The target was Rab11 from Hexamita inflata.

Target sequence: MNVNYKMIMIGDAAVGKTSLIYRYISNIFMDTYASTTITSFVSKRVKDINLNIWDSAGQERFKSLVPSFFRQVKTIVIVFSAEDPKSFEKSKEWYDLIQKTVTEPAQIIMVQNMIDKVQNKTVSQNILDYTKEHNMQFCQCSAKTGEGVQELFNIILSHANSIMPELKQRQEELLHTIITEERIKCSCCE

Starting nanobody, numbered sequentially along the chain: EVQLVESGGGLVQPGGSLRLSCAASGRTFSLYDMGWFRQAPGKGRELVASISSDGSRTYYPDSVEGRFTISRDNAKRMVYLQMNSLRAEDTAVYYCAAIASFDWSPPGIYWGQGTQVTVSS

Predicted structure:
């Protein structure tokens, strides 16, 4: 049975989060199973892993739900745009919110997207200093050209493989809870 | 799916207390994080409390922290909101919510129908 791996992509509006997902997936499932307009959800199977990708879509109301929606998240990808310096400052606000509200260990990766739209692809020192200070992985990407996209998801899947025993244990615990609740319901029907 | 029915709303004086209850039915209640939201006239819904599926973690925004307490009883499939030191600003329709945070499913919120809380002298 494949194990589930929860990851979330966040960032300001118009930084290309959804385009990064589409570039990686090649076949996109834009299904929302719950009655919400605050996130998108795509799942891709990679070997023994169901990579479950939540896309924040940049909605402000999403921030109030971070404590609940980020529970059990394993990778958080914070995206900003090479075209828009303000989006980097917004990515710092997202990081601060995550640190206040997410209590379980998670891999945090900061992504500078849209590098195809700038002439100078050299990462500015303030970005390098920030990611080093906060012990984050950093990637440059272009959803348009595909540059950096496979590397980003290889980093994510490498982390997923490194915690595979934890993922399997959680899936077994969840299955046990579901089975126990089903047994209780069945006895009530006798 | 989960169905939610709130009760316990009403009229209360400033400084008073009120306890809201939410009865849940449906599959796998113990796997949902639960929350209470409120909506004042002309405003959007805002989270006022949330509690993890096993009850071990709670969250409150600054506007209600120290005054409101969320709790749950998974055996009885109940969620509670104890509201103390109520203020006129707490007047709203209060909604129980089941928050989908599962590893395997899309994100989302299942809502109850709401219960009115009015704080006035």
């Amino acid at each position: 049975m494949n194990v589930n791996y929860k990851m979330i992509m966040i960032g300001d509006a118009a930084v290309g989060k959804t385009s990064l997902i589409y570039r990686y997936i090649s076949n996109i499932f834009m299904d929302t199973y719950a009655s919400t307009t605050i996130t998108s959800f795509v799942s891709k199977r990679v070997k023994d892993i169901n990579l479950n990708i939540w896309d924040s879509a940049g909605q402000e109301r999403f921030k109030s739900l971070v404590p609940s929606f980020f529970r059990q998240v394993k990778t958080i990808v914070i995206v900003f745009s090479a075209e828009d310096p303000k989006s980097f400052e917004k990515s710092k606000e997202w990081y601060d919110l995550i640190q206040k509200t997410v209590t379980e260990p998670a891999q945090i990766i900061m992504v500078q997207n849209m590098i195809d739209k700038v002439q100078n692809k050299t990462v500015s020192q303030n970005i390098l200093d920030y990611t080093k200070e906060h012990n984050m992985q950093f990637c440059q990407c272009s959803a348009k050209t595909g540059e950096g996209v496979q590397e980003l998801f290889n980093i994510i899947l490498s982390h997923a493989n490194s915690i595979m025993p934890e993922l399997k244990q959680r899936q077994e615990e969840l299955l046990h809870t579901i089975i126990t609740e089903e047994r209780i319901k069945c006895s009530c029907c006798e | 799916e989960v169905q939610l029915v709130e009760s316990g709303g009403g009229l209360v004086q400033p400084g008073g207390s009120l306890r809201l209850s939410c009865a849940a039915s449906g599959r796998t209640f113990s796997l949902y994080d639960m929350g209470w939201f409120r909506q004042a006239p002309g405003k959007g819904r805002e989270l006022v409390a949330s509690i993890s599926s096993d009850g071990s973690r709670t969250y409150y925004p600054d506007s209600v922290e120290g005054r409101f307490t969320i709790s749950r009883d998974n055996a009885k499939r109940m969620v509670y909101l104890q509201m103390n030191s109520l203020r006129a600003e707490d007047t709203a329709v209060y909604y129980c919510a089941a928050i989908a945070s599962f590893d395997w499913s899309p994100p989302g919120i299942y809502w109850g129908q709401g219960t009115q809380v009015t704080v006035s002298s």

All structures and outcomes here were computed, and none was tested experimentally.

The first mutant, R57N in CDR2, was predicted to bind about as well as the starting design. R57 had hydrogen-bonded to and rested against target loop residue T103, whereas the shorter asparagine made no lasting contact. Binder R77 meanwhile gained a salt bridge to target E181. The T103 contact appeared dispensable, and the starting design stayed.

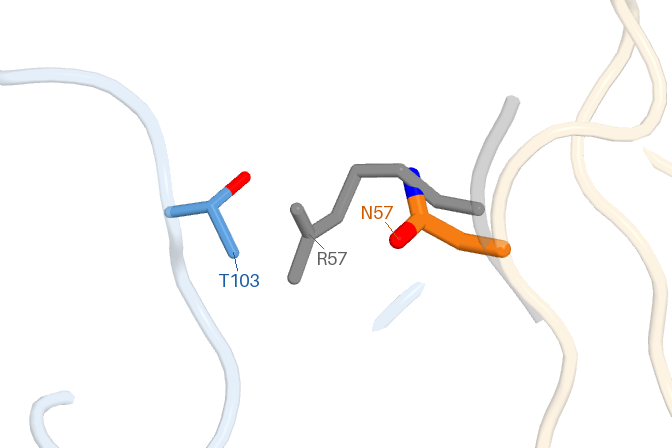
R57N near target T103, with the old side chain in gray, the new one in orange and target residues in blue. In every panel, a dashed line is a polar contact in that particular model; a bond that most other predictions lack is treated as absent in the text.

The predicted effect of D33N, in CDR1, was negative. D33 had formed a salt bridge with target R71, and the mutant could not be placed on the target with confidence. Asparagine has nearly the shape of aspartate but no charge, which suggested that the charge mattered. D33 was retained.

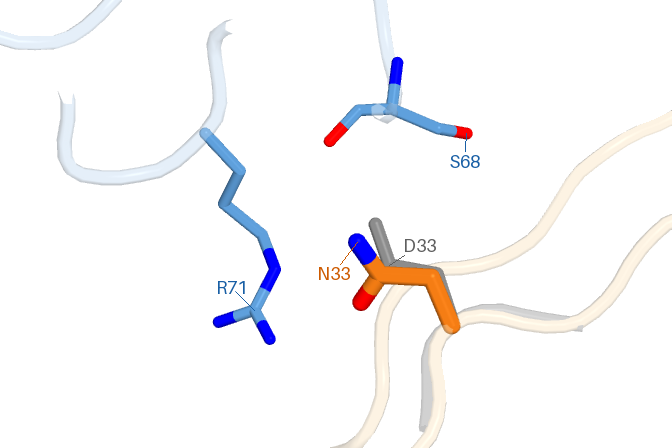
D33N laid onto the earlier design's pose, with target S68 and R71.

The CDR3 mutant D103E was predicted to bind more avidly than the starting design. Glutamate preserved the salt bridge to target R170 and the backbone hydrogen bond to target N52, and added packing against target N4, K6 and Q72. Its extra methylene probably let it fill the site while keeping the charge paired. This became the best design so far.

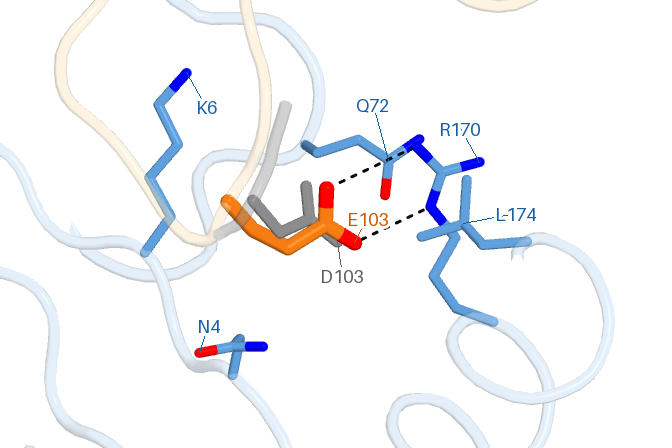
D103E among target N4, K6, Q72, R170 and L174.

S101T with S105N, both in CDR3, seemed not to matter for predicted binding. S101 had hydrogen-bonded to target K6 and the backbone of target S68 and F69; threonine instead leaned on target S68 and R71. Position 105 only grazed the target either way. New packing may have offset the lost hydrogen bonds, and neither mutation was kept.

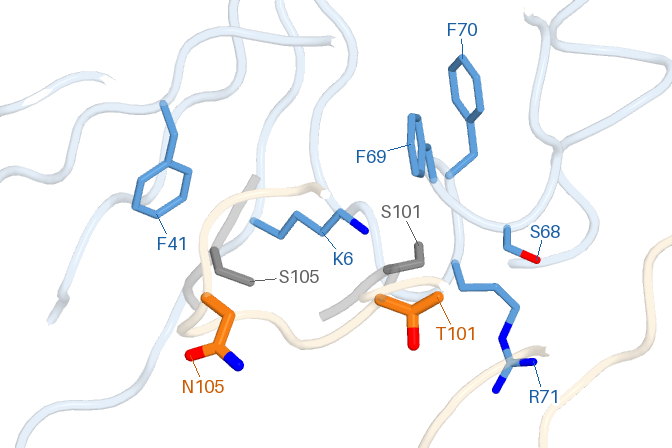
S101T and S105N with target K6, F41, S68, F69 and R71.

With T28R in CDR1 and P107W in CDR3, predicted binding suffered. T28 had only brushed target I178 and E181, while P107 had sat against the rings of target W54 and F69. No reliable pose emerged. Tryptophan may have been too bulky where a compact, rigid proline had fitted, but this mutant could not separate the mutations. Both were dropped.

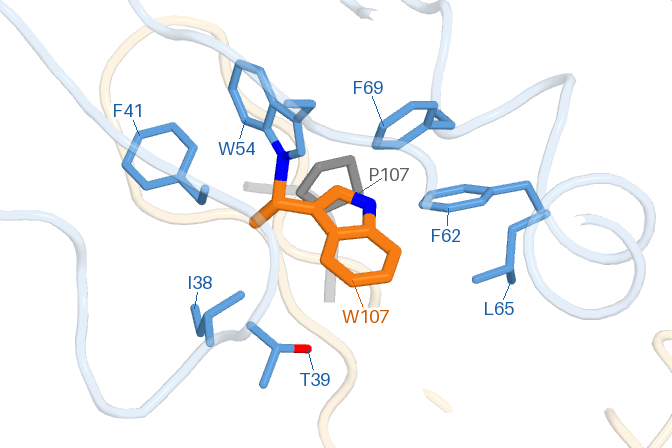
P107W with target F41, W54, F62, L65 and F69.

Following E103Q, the binder was expected to bind less tightly than the best design so far, and its placement became uncertain. Glutamine has the reach of glutamate but cannot form its salt bridge with target R170, so length alone appeared insufficient. E103 stayed.

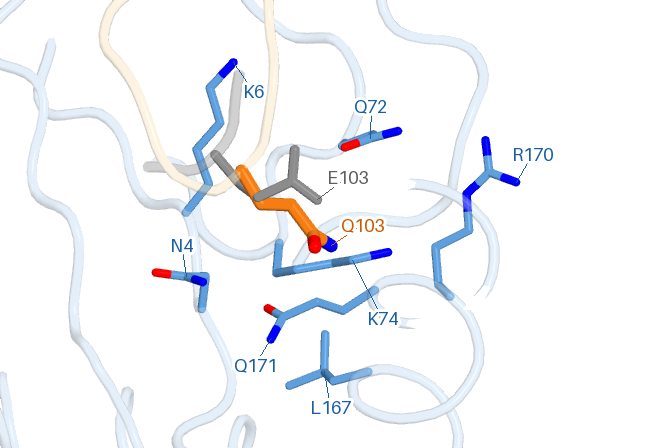
E103Q near target N4, K6, Q72 and R170.

The CDR3 mutant G108R was predicted to bind more tightly than the best design so far. Glycine had skimmed target F69, and arginine found no consistent partner. Elsewhere, binder R27 gained packing on target K185 and binder F37 on target V66, while other contacts disappeared. The contacts did not explain the gain, but G108R was carried forward.

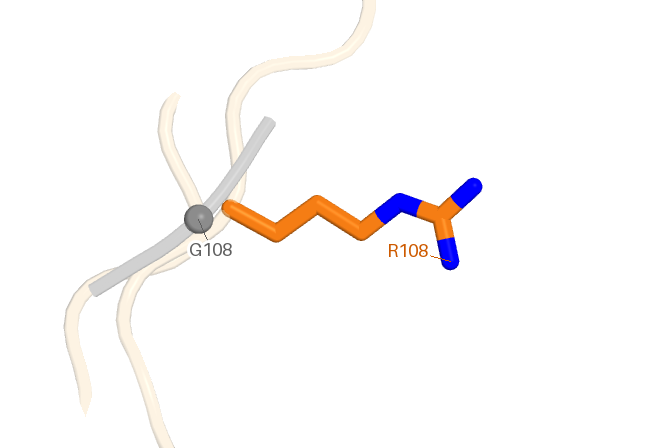
G108R, with no target residue close enough to be drawn.

R57T in CDR2 together with I99W in CDR3 had a strongly negative predicted effect, leaving no dependable pose. R57 had touched target T103, and I99 had nestled against S68 and F69 in a target helix. Since R57N had been tolerated, crowding by tryptophan was the likelier cause, although it was not tested alone. The pair was discarded.

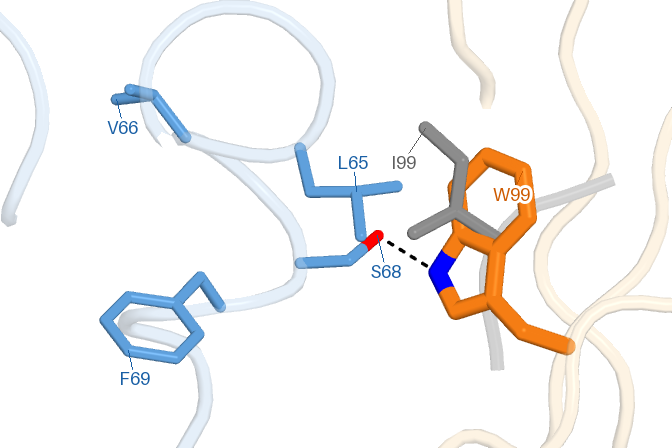
I99W with target L65, V66, S68 and F69.

The CDR3 mutant W104F with P106W was expected to bind far less avidly than the best design so far. F104 retained the old packing on target N4 and L174 and added contacts with target Q171 and N52. W106 left proline's partner, target F41, for target T39, W54 and F69. The pose shifted, costing hydrogen bonds to target R71 and K6, perhaps to accommodate the larger ring at 106. Neither mutation was kept.

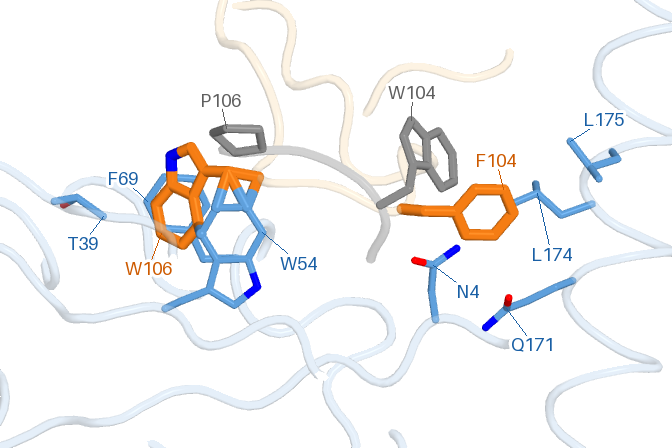
W104F and P106W with target N4, T39, W54, F69, Q171 and L174.

S52W in CDR2 combined with W104N in CDR3 seemed to help predicted binding. Binder S52 had lacked a stable contact, whereas tryptophan lay against target R71 and E104; its broad ring is a suitable surface for an arginine. N104 still touched target L174 but no longer N4, and binder L31 and S53 lost hydrogen bonds to target R71. The credit could not be divided, and both mutations entered the best design so far.

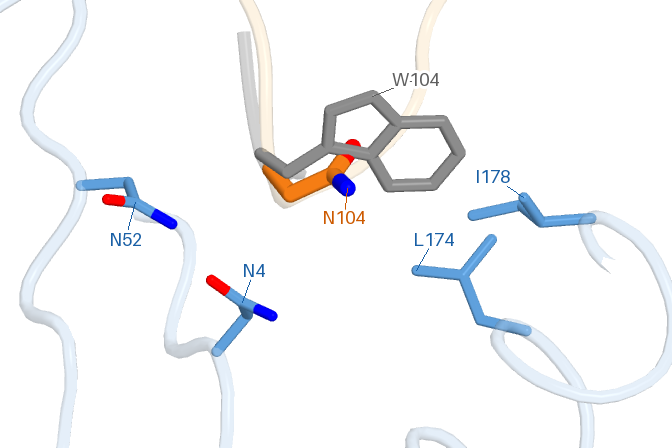
W104N with target N4, N52, L174 and I178.

With E103Q and S105Y in CDR3, predicted binding suffered badly. Q103 gave up glutamate's whole network, including the bridge to target R170, and merely grazed target W54. Y105, like serine, hardly engaged the target, and binder S101 lost hydrogen bonds to target K6 and S68. This agreed with E103Q alone, though tyrosine may have contributed. Both were rejected.

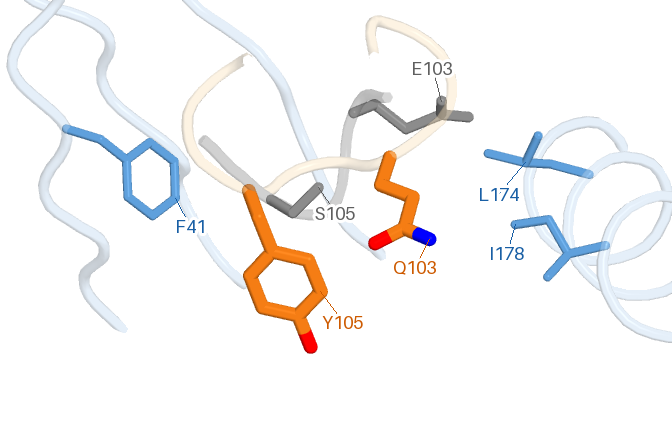
E103Q and S105Y, with the old binder laid onto the new pose, near target F41, L174 and I178.

Following R108K, the binder was expected to bind as tightly as the best design so far. Neither positively charged side chain held a persistent target contact, consistent with their being interchangeable here. R108 remained.

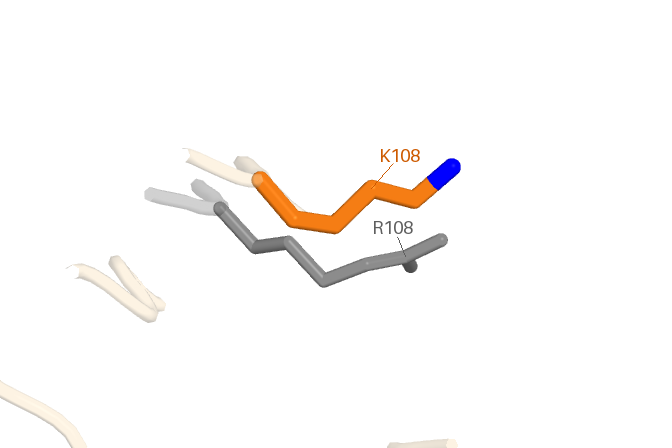
R108K, with no target residue near enough to be shown.

The mutant carrying D33S in CDR1 and I109L in CDR3 was predicted to bind far less tightly than the best design so far, and it had no trustworthy pose. D33 had hydrogen-bonded to target S68 as well as pairing with R71, and I109 had packed against target F62 and F69. Losing the charge again was a plausible cause, but leucine's different branching could also have hurt. Neither was adopted.

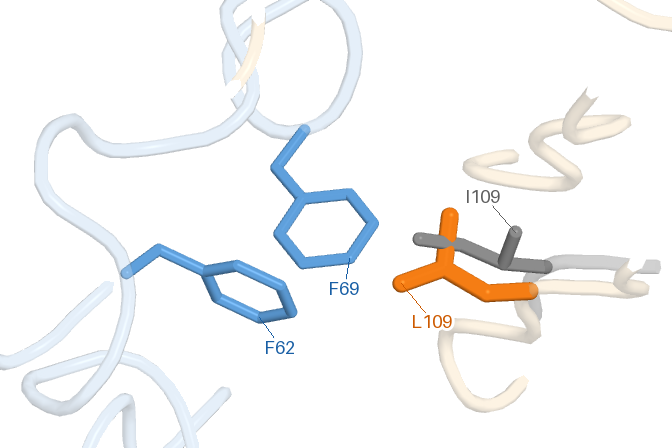
I109L beside target F62 and F69.

The predicted effect of T28R alone was neutral. Threonine had scarcely reached target E181, while arginine formed a salt bridge with E182 on the same helix. Exposed salt bridges often gain little over hydration, which may have applied here. The mutation was not kept, but it pointed to P107W as the source of the earlier loss.

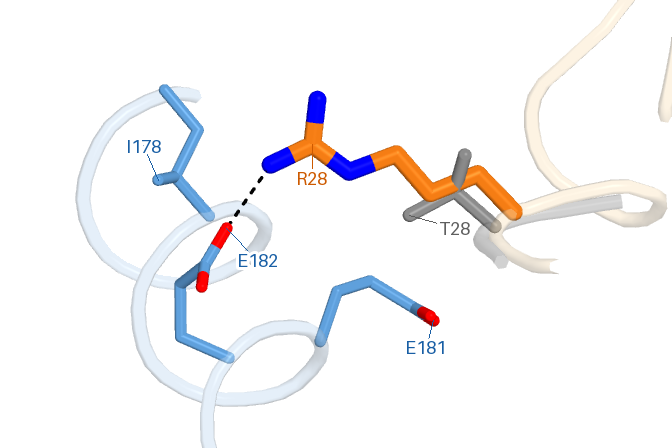
T28R near target I178, E181 and E182.

The CDR3 mutant S101D with E103D was predicted to bind far less avidly than the best design so far. D101 formed a salt bridge with target K6 but lost serine's hydrogen bonds to the backbone of target S68 and F69. D103 made no lasting contact, although aspartate had reached target R170 in the starting design. Shortening may therefore have been only part of the problem, with the nearby acids possibly repelling each other. Both were dropped.

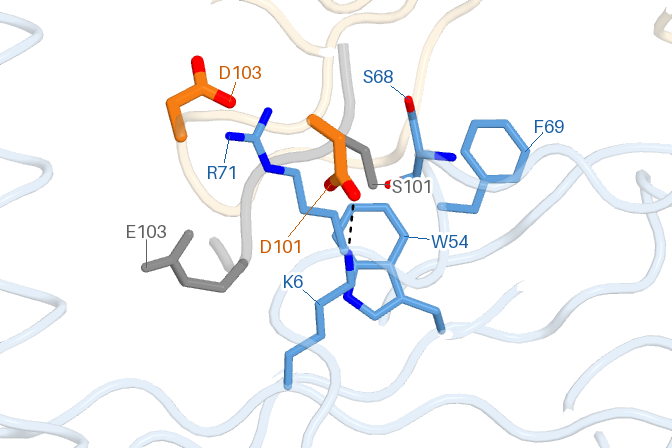
S101D and E103D, with the old binder laid onto the new pose, near target K6, W54, S68, F69 and R71.

T28R paired with S50N in CDR2 seemed to help predicted binding. R28 again bridged to target E182. S50 had only skimmed target P67, whereas asparagine packed against it and hydrogen-bonded to the backbone and side chain of target S68. Because T28R alone had been neutral in the same design, the gain probably came from the longer reach of the N50 amide, alone or together with R28. Both were kept.

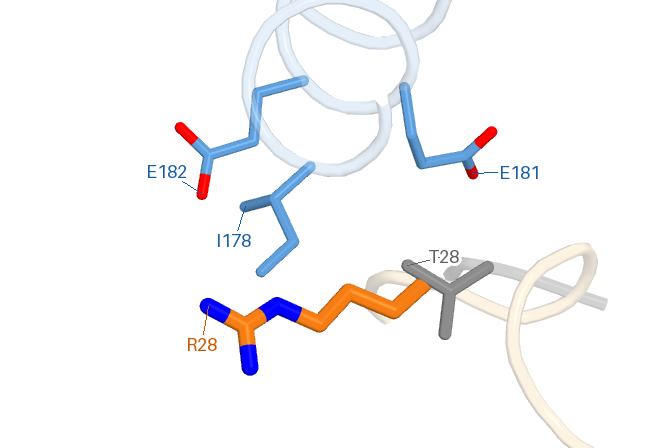
T28R with target I178, E181 and E182.

That mutant was the best overall, carrying T28R, S50N, S52W, D103E, W104N and G108R. Its modelled interface was confident, and it was predicted to bind far better than the starting design.

Final sequence: EVQLVESGGGLVQPGGSLRLSCAASGRRFSLYDMGWFRQAPGKGRELVANIWSDGSRTYYPDSVEGRFTISRDNAKRMVYLQMNSLRAEDTAVYYCAAIASFENSPPRIYWGQGTQVTVSS

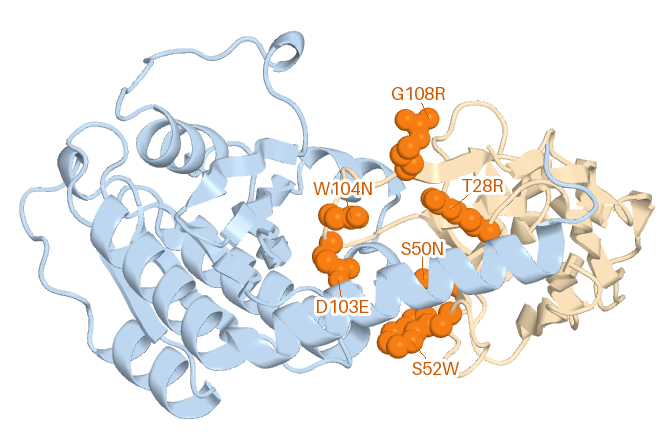
The final complex, with the target in pale blue, the binder in pale orange and side chains that differ from the start as orange spheres.

The predictions favored acids at binder position 33, facing target R71, and at 103, facing target R170, where glutamate did better than aspartate. Around target P67, S68 and F69, they favored hydrogen-bonding side chains, asparagine at binder 50 and serine at 101, though threonine at 101 was tolerated alongside S105N. Binder I99, P106, P107 and I109 supplied compact nonpolar packing on the target's aromatic surface of F41, W54 and F69. Tryptophan at binder 52, against target R71, was favored together with asparagine at 104, and arginine or lysine suited 108 for reasons the contacts left unclear. Binder 28 and 57 were more permissive. The predictions argued against neutralizing either acid, and against tryptophan at 99, 106 or 107, although each of those tryptophans was tried only alongside another mutation.